Biochemist: The target is a peptidyl-prolyl cis-trans isomerase from leotiomyceta, with this sequence: MGKNNAKASGGDKKAKGNQKGGDAKGTDKGKMKGGQSINVRHILCEKFSKKEEALEKIRNGSKFDDVAREYSEDKARAGGSLGWKNKGDLDPSFEEVAYGLEESSTGKPVIGEAKTGFGYHIIMVEGRK

The binder is a 115-residue nanobody, which starts as: QVQLQESGGGLVQAGGSLRLSCAVSGILVSDFDIYWYRQAPGKQRELVAIIKSGGGIDYADSAKGRFTISRDNTKNTVYLQMDNLKPEDTAVYYCNAAAPGLNYWGQGTQVTVSS

Here is the predicted structure of the unmutated complex.
């Protein structure tokens, strides 16, 4: 598990820890949902090459949660599920991507990518409220 | 709902001690890297101490030998014991919890050390 996020990333999250998108841009432009919470899954890989393999599987039609179980270095047994999250609960770069994604299913995922201090993430949003 | 609630700050004379607590709900502190940061007026926020999910601990140079971070998993709480406090330790102290994709902040607790 890549995790030395503590050092570099900790600095900027304090003041804006509750929301990430605001410091780079005013507001997200992607699909606006009625609520502030998203149900999110991710696949974490510390190595770029491993993340690219996972992406290829998804592009070839494998289900997101199945690829997470095989490839993810976080929440693999849960198919990558992080559960319901509010703005401010997520790493700023992860959050910006996630809130811009359309809701989708593990069988037909709409995905985005982010890099954090923990590594490379493939992200999908499964619900909003 | 995830919440990080700092407490234990206050006014103390130089040479004194305080113990800060970060009480956490909605997540398990053992699953997260937990940080203490501080920010003095007019200064950038700086790292004070880390306890990683795997148990590894590290301190900023300014804290070594005087501060001790610890974790109590049964109370889901992280502590910062601060001994031999100095006026330059005056700041708002924040706890932060990070895991892959996740980043939660508390609201901070004021520590003021008088000379």
């Amino acid at each position: 598990m890549g995790k030395n996020n503590a050092k570099a990333s900790g600095g900027d999250k304090k003041a804006k820890g509750n929301q990430k998108g605001g410091d780079a841009k005013g507001t997200d432009k992607g699909k606006m949902k009625g609520g502030q919470s998203i149900n999110v899954r991710h696949i974490l890989c510390e190595k770029f090459s491993k993340k690219e393999e996972a992406l290829e599987k998804i592009r070839n039609g494998s289900k997101f949660d199945d690829v997470a179980r095989e490839y993810s270095e976080d929440k693999a047994r849960a198919g990558g599920s992080l559960g319901w999250k509010n703005k401010g609960d997520l790493d700023p770069s992860f959050e910006e991507v996630a809130y811009g994604l359309e809701e989708s299913s593990t069988g037909k995922p709409v995905i985005g990518e982010a890099k954090t201090g923990f590594g490379y993430h493939i992200i999908m949003v499964e619900g909003r409220k | 709902q995830v919440q990080l609630q700092e407490s234990g700050g206050g006014l103390v004379q130089a040479g004194g001690s305080l113990r800060l607590s970060c009480a956490v709900s909605g997540i398990l502190v053992s699953d997260f890297d937990i940080y203490w940061y501080r920010q003095a007026p007019g200064k950038q926020r700086e790292l004070v101490a880390i306890i990683k999910s795997g148990g590894g601990i590290d301190y900023a140079d300014s804290a070594k030998g005087r501060f001790t971070i610890s974790r109590d998993n049964t109370k889901n709480t992280v502590y910062l014991q601060m001994d031999n406090l100095k006026p330059e330790d005056t700041a708002v102290y924040y706890c932060n919890a990070a895991a892959p994709g996740l980043n939660y902040w508390g609201q901070g607790t004021q520590v003021t050390v008088s000379s």

How does it sit on the target?

Structural biologist: Mainly through CDR3. All structures and binding effects here come from computation, not measurement. Numbering is sequential along each chain and follows no antibody scheme.

The backbones of binder Gly101 and Asn103 hydrogen-bond to those of target Asp91 and Asp89, respectively. Binder Pro100 lies against target Leu44, Asp74 and Phe118, and binder Ala98 also meets that phenylalanine. Binder Leu102 rests on target Lys85, and binder Tyr104 on target Asp89. Outside CDR3, binder Gln1 hydrogen-bonds to target Asn86, and binder Tyr35 to the backbone of target Ala6.

Biochemist: Each design builds on the best so far, the parent. What does p.Pro100Met do, replacing the proline against target Leu44, Asp74 and Phe118?

Structural biologist: Predicted affinity decreases sharply, and the binder has no reliable placement from which to read new contacts. Methionine is longer and more flexible than proline, so it may not fit the space.

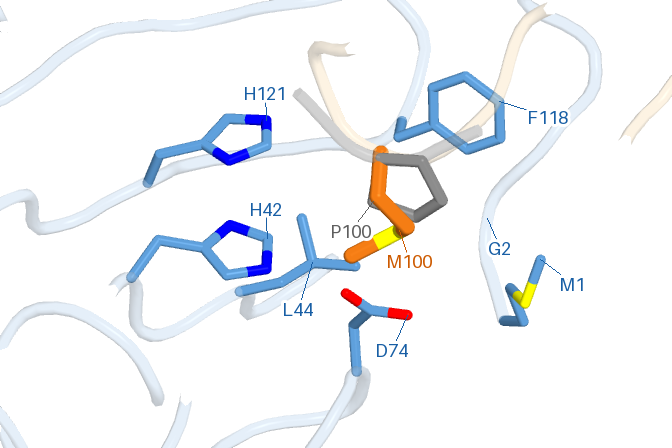
Binder p.Pro100Met is overlaid on the parent's pose near target Leu44, Asp74 and Phe118, with the old side chain gray, the new one orange and target residues blue. Dashes in these pictures mark polar contacts in a single prediction; the text counts only contacts that most of the models share.

Biochemist: And p.Ala99Glu, where the alanine only grazes target Phe118?

Structural biologist: That scores far below the parent, with an uncertain binding mode. A larger, negatively charged side chain may be hard to accommodate beside an aromatic ring.

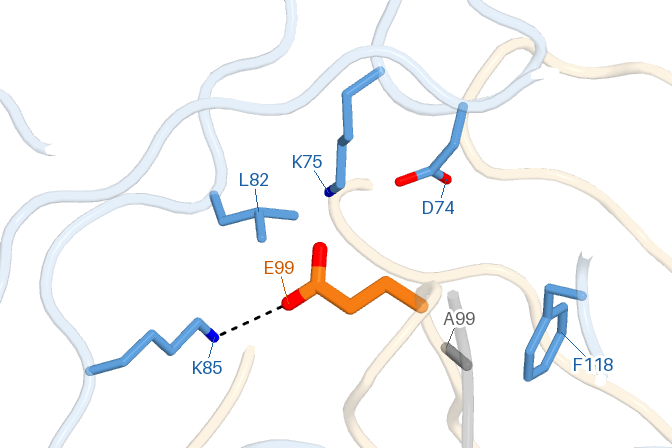
Binder p.Ala99Glu is shown with target Asp74, Lys75 and Phe118.

Biochemist: How about p.Asp33Ser/p.Pro100Ile? Binder Asp33, in CDR1, brushes target Phe118, which the proline also contacts.

Structural biologist: The pair is computed to be strongly unfavorable, and its contacts can't be trusted. Branched isoleucine might crowd the proline's site, but I can't separate that from the loss of the aspartate.

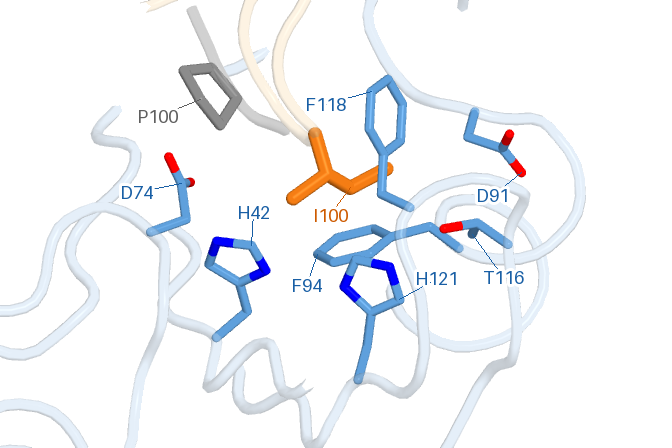
The p.Pro100Ile substitution appears among target His42, Asp74 and Phe118.

Biochemist: Take p.Pro100Lys/p.Leu102Ile, changing that proline along with the leucine on target Lys85.

Structural biologist: It is a much poorer predicted binder, without a dependable pose. Lysine could in principle pair with target Asp74, but its length may be a problem there. Isoleucine's branching near the backbone could also contribute.

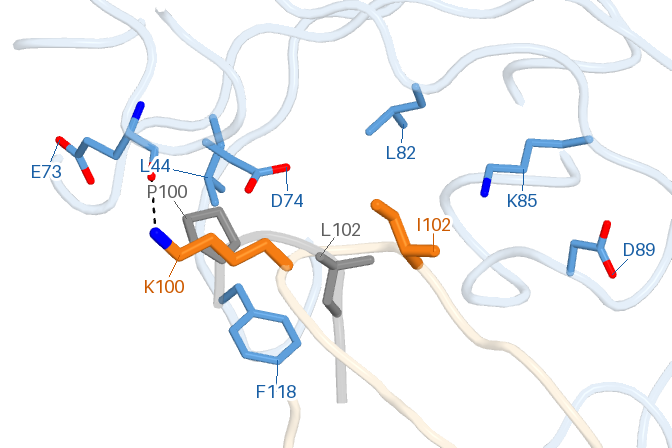
Binder p.Pro100Lys/p.Leu102Ile is shown with target Leu44, Asp74, Lys85 and Phe118.

Biochemist: What if only the leucine on target Lys85 changes, with p.Leu102Phe?

Structural biologist: The design comes out far behind in the prediction, and where it sits is unclear. Leucine can lie along the hydrocarbon part of a lysine, and a broad, rigid ring perhaps fits this spot less well.

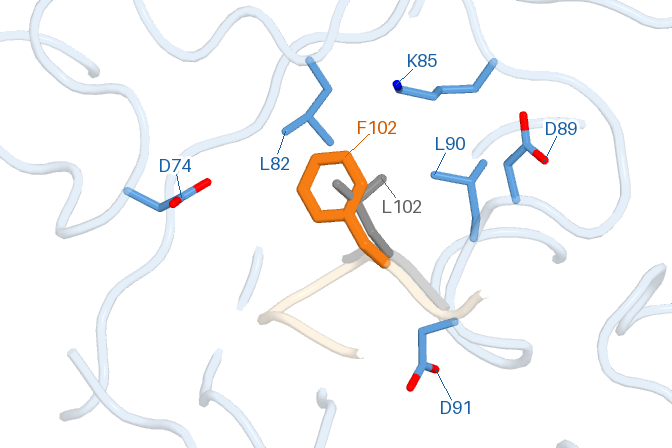
Binder p.Leu102Phe is overlaid on the parent's pose near target Leu82, Lys85 and Asp89.

Biochemist: Binder Asn103 bonds to target Asp89 through its backbone. What happens with p.Asn103Trp?

Structural biologist: Predicted affinity decreases steeply, and no convincing arrangement emerges. Tryptophan has the same backbone groups, so I suspect the side chain alters the loop's shape or its fit against the target.

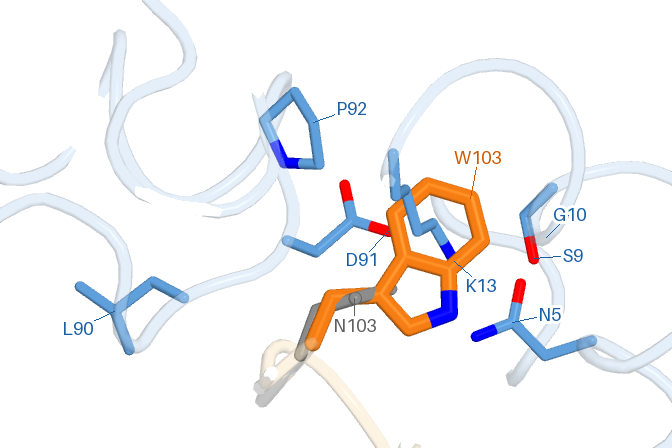
Binder p.Asn103Trp is overlaid on the parent's pose beside target Leu90, Asp91 and Pro92.

Biochemist: And p.Gly101Ala, at the other backbone hydrogen bond, to target Asp91?

Structural biologist: That is computed to be favorable, and the design becomes the parent. The binder shifts, keeps the hydrogen bond and brings Ala101 against target Phe94. The added methyl probably fills a small hydrophobic space, and alanine may also steady the loop, since it allows fewer backbone conformations than glycine.

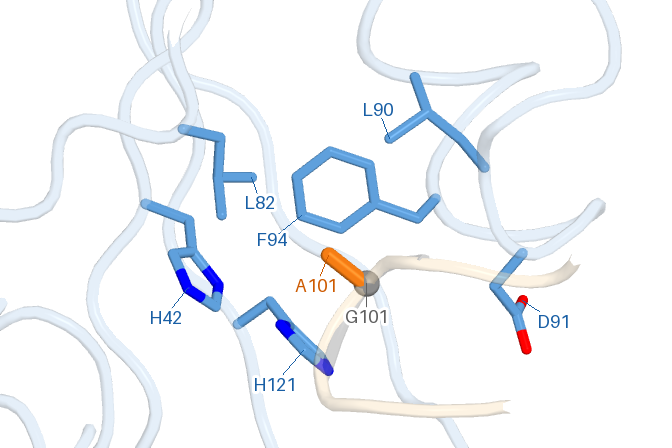
Binder p.Gly101Ala is shown with target Leu90, Asp91 and Phe94.

Biochemist: With Ala101 carried forward, consider p.Ala98Lys/p.Pro100Gly. Both old residues contact target Phe118, and the proline also meets target Leu44 and Asp74.

Structural biologist: This scores above the parent, so both substitutions are kept. In an adjusted pose, binder Lys98 lies against target Phe118, while binder Gly100 only skims target Leu44, Thr116, Phe118 and His121. Binder Asn103 gains a contact with target Leu90. Lysine's methylene groups may suit the aromatic ring, and glycine may let the loop settle differently, but neither substitution can be credited alone.

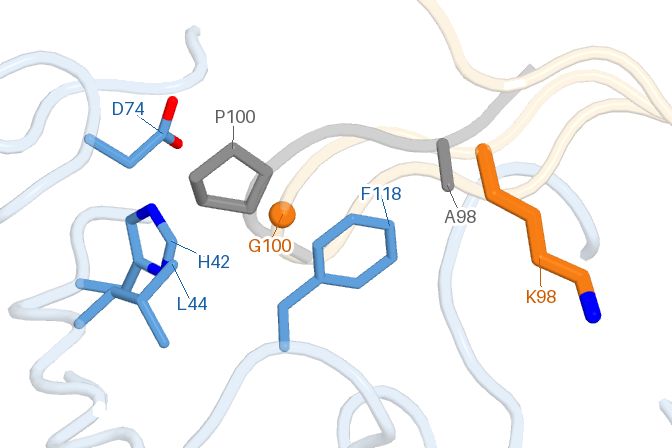
Binder p.Ala98Lys/p.Pro100Gly appears with target His42, Leu44, Asp74 and Phe118.

Biochemist: The parent now has Lys98, Gly100 and Ala101. What does p.Ala101Gly do, at the residue touching target Asp91 and Phe94?

Structural biologist: It comes out far behind in the prediction, and the binder can't be placed with confidence. That supports a role for the methyl in this background too. Removing it presumably costs the contact with target Phe94, and adjacent glycines may leave the loop too mobile.

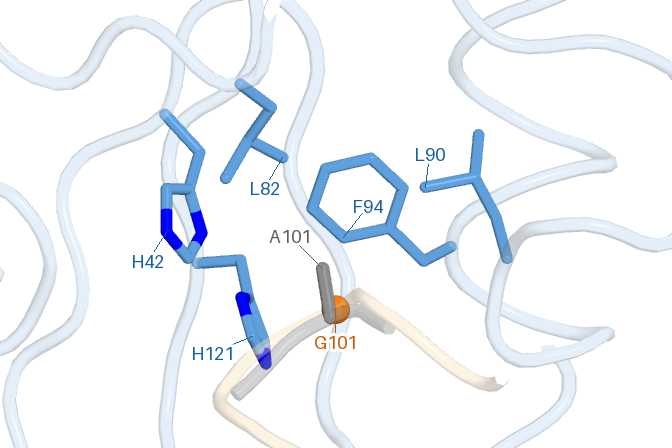
Binder p.Ala101Gly is shown near target Leu82, Leu90 and Phe94.

Biochemist: What about p.Ala101His, putting a ring where that methyl meets target Phe94?

Structural biologist: Histidine is computed to be very unfavorable, and the geometry is unresolved. My inference is that a polar ring is too much for a space that accommodates a methyl.

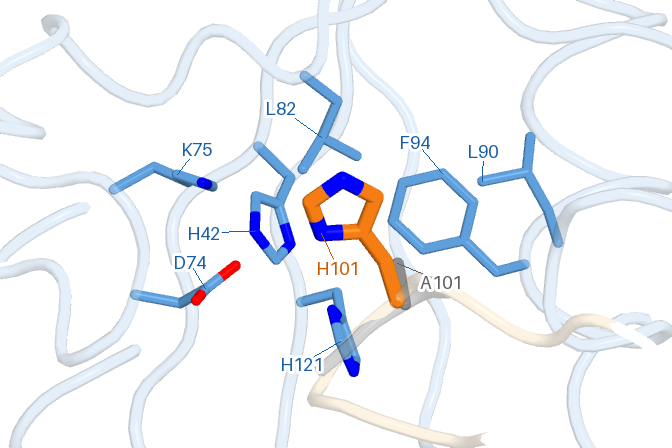
Binder p.Ala101His is overlaid on the parent's pose near target His42, Phe94 and His121.

Biochemist: Binder Asn103 now touches target Leu90 as well as bonding to target Asp89. How does p.Asn103Gly fare?

Structural biologist: It scores far below the parent, with no trustworthy pose. Excess bulk can't explain both this and the tryptophan result. Asparagine may provide a local fit or backbone preference that neither replacement reproduces.

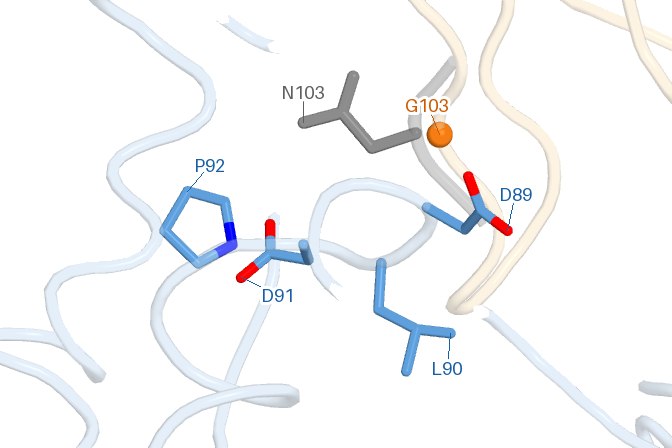
Binder p.Asn103Gly is overlaid on the parent's pose beside target Asp89 and Leu90.

Biochemist: And p.Lys98Tyr, replacing the lysine against target Phe118?

Structural biologist: Predicted affinity decreases greatly. Binder Tyr98 still meets target Phe118, and it both touches and hydrogen-bonds to target Asp91, but the binder adopts a different pose. Those local contacts don't explain the loss, though the rearrangement might.

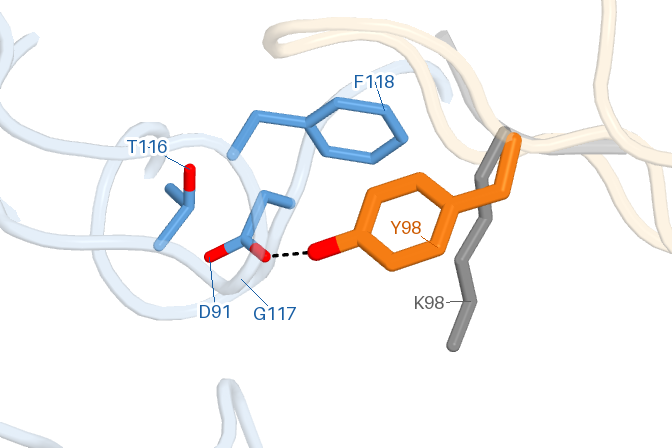
Binder p.Lys98Tyr is shown with target Asp91, Thr116 and Phe118.

Biochemist: What does p.Ala101Trp do to the position beside target Asp91 and Phe94?

Structural biologist: It makes a far poorer predicted binder, whose placement is doubtful. As with histidine, the ring is probably too large to let the loop's backbone approach its partner.

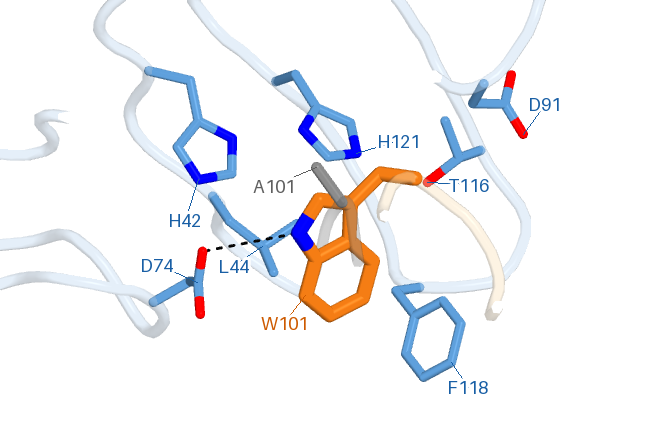
Binder p.Ala101Trp appears among target His42, Asp91, Phe118 and His121.

Biochemist: Consider p.Asp33His/p.Asn103Tyr. In this parent, binder Asp33 rests against target Phe118, and the asparagine contacts target Asp89 and Leu90.

Structural biologist: Together they are computed to be strongly unfavorable. The pose shifts, with binder His33 still on target Phe118. Binder Tyr103 keeps the asparagine's contacts and adds target Asp91 and Pro92. Nothing in those contacts accounts for the drop, and this design alone can't assign it to either substitution.

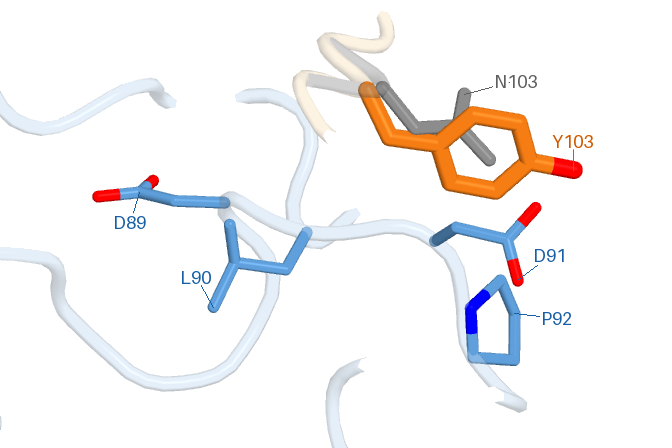
The p.Asn103Tyr substitution is shown near target Asp89, Leu90, Asp91 and Pro92, with the parent overlaid on the new pose.

Biochemist: Then what about p.Asn103Tyr by itself, at that same contact with target Asp89 and Leu90?

Structural biologist: It also scores far below the parent. The tyrosine again keeps the backbone bond and touches target Leu90, Asp91 and Pro92, with the binder in a different pose. So this substitution is enough for a large predicted loss. The ring may gain its contacts at the expense of the overall fit.

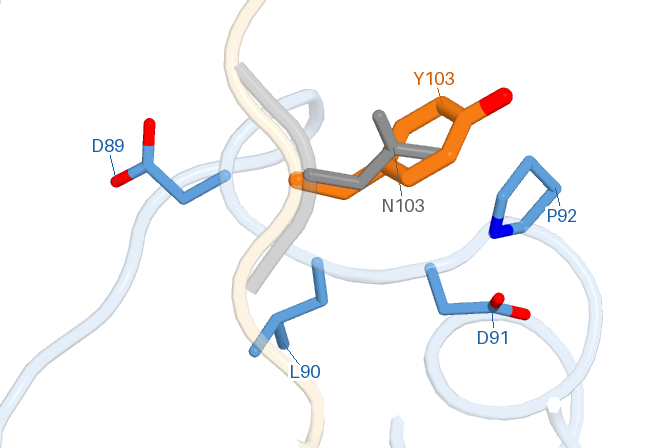
Binder p.Asn103Tyr alone is shown along target Asp89 to Pro92, with the parent overlaid on the new pose.

Biochemist: How does p.Gly100Lys/p.Leu102Ile do? The glycine skims target Leu44, Thr116, Phe118 and His121, and the leucine lies on target Lys85.

Structural biologist: It comes out a long way behind in the prediction. Binder Lys100 reaches target Leu44, Asp74 and Phe118, and binder Ile102 stays on target Lys85. However, the pose shifts and binder Lys98 loses target Phe118. The new lysine may displace that contact, although isoleucine accompanies it in both designs where it appears, so their effects remain entangled.

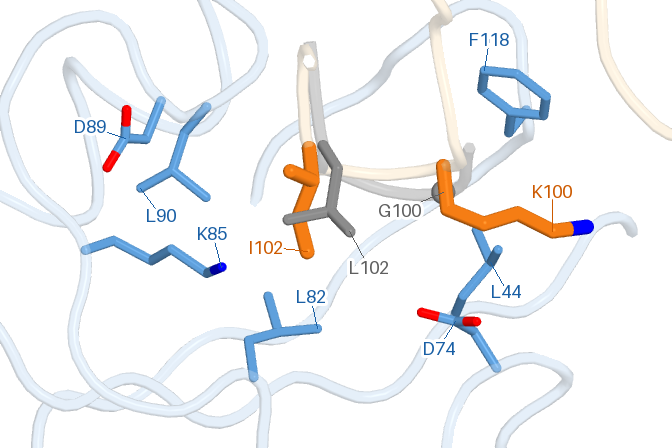
Binder p.Gly100Lys/p.Leu102Ile appears with target Leu44, Asp74, Lys85 and Phe118.

Biochemist: And p.Ala99Phe/p.Ala101Tyr? The first alanine lightly touches target Phe118, and the second meets target Asp91 and Phe94.

Structural biologist: Predicted affinity decreases markedly, leaving no credible pose. Crowding by binder Tyr101 would agree with the histidine and tryptophan results there, but the phenylalanine's share is unknown.

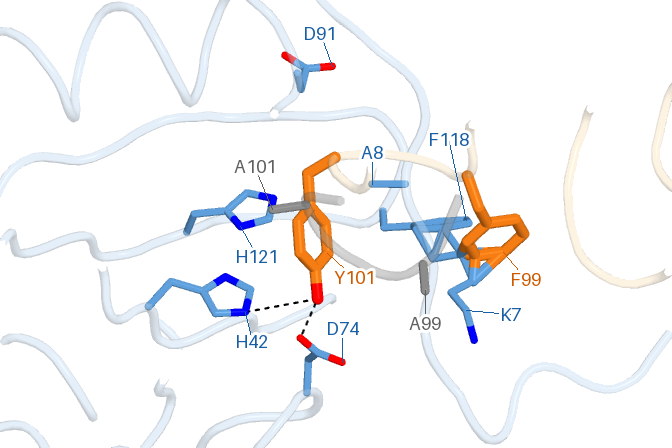
Binder p.Ala99Phe/p.Ala101Tyr is shown with target His42, Asp74, Asp91 and Phe118.

Biochemist: What about p.Gly100Thr, where the glycine makes those faint contacts with target Leu44, Thr116, Phe118 and His121?

Structural biologist: It scores about level with the parent, so glycine stays. The binder shifts, and its Thr100 sits against target Leu44 and Asp74, hydrogen-bonding to the aspartate. A compact side chain seems to fit, but the new bond may only repay the cost of stripping water from both partners.

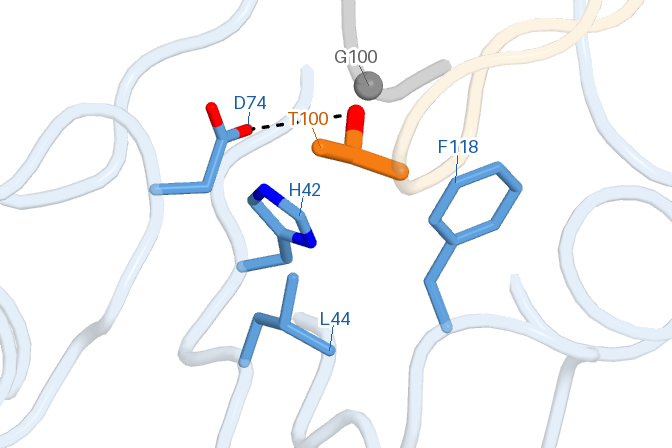
Binder p.Gly100Thr is shown with target His42, Leu44, Asp74 and Phe118.

Biochemist: Which design is best overall?

Structural biologist: The one carrying p.Ala98Lys/p.Pro100Gly/p.Gly101Ala. It is a far better predicted binder than the starting design, with moderate confidence in its modelled interface. Its sequence is: QVQLQESGGGLVQAGGSLRLSCAVSGILVSDFDIYWYRQAPGKQRELVAIIKSGGGIDYADSAKGRFTISRDNTKNTVYLQMDNLKPEDTAVYYCNAKAGALNYWGQGTQVTVSS

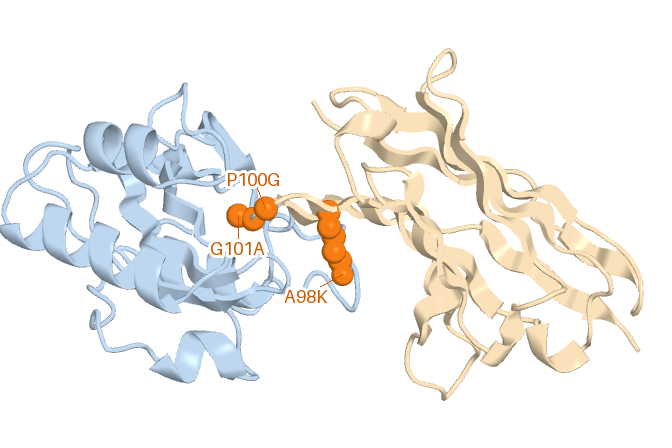
The whole final complex is shown with the target pale blue, the binder pale orange and the side chains that differ from the start as orange spheres.

Biochemist: So what does this target want from a binder?

Structural biologist: The predictions favor a CDR3 whose backbone pairs with a target loop, binder Ala101 with target Asp91 and binder Asn103 with target Asp89. Around those bonds, binder Asp33 and Lys98 contact target Phe118, and binder Leu102 lies on target Lys85. Binder Tyr104 hydrogen-bonds to that lysine and rests against target Asp89.

The clearest side-chain preference is alanine at binder position 101, against target Phe94, where glycine seems too small and rings too large. Asparagine is favored at binder position 103 over glycine, tyrosine or tryptophan, and leucine at 102 over phenylalanine. Position 100 does best with a small residue, glycine or threonine, alongside lysine at 98.

The predictions argue against long or bulky side chains at binder position 100, glutamate at 99 and tyrosine at 98. They favor a close fit of the loop over added aromatic bulk, even when that bulk makes extra contacts.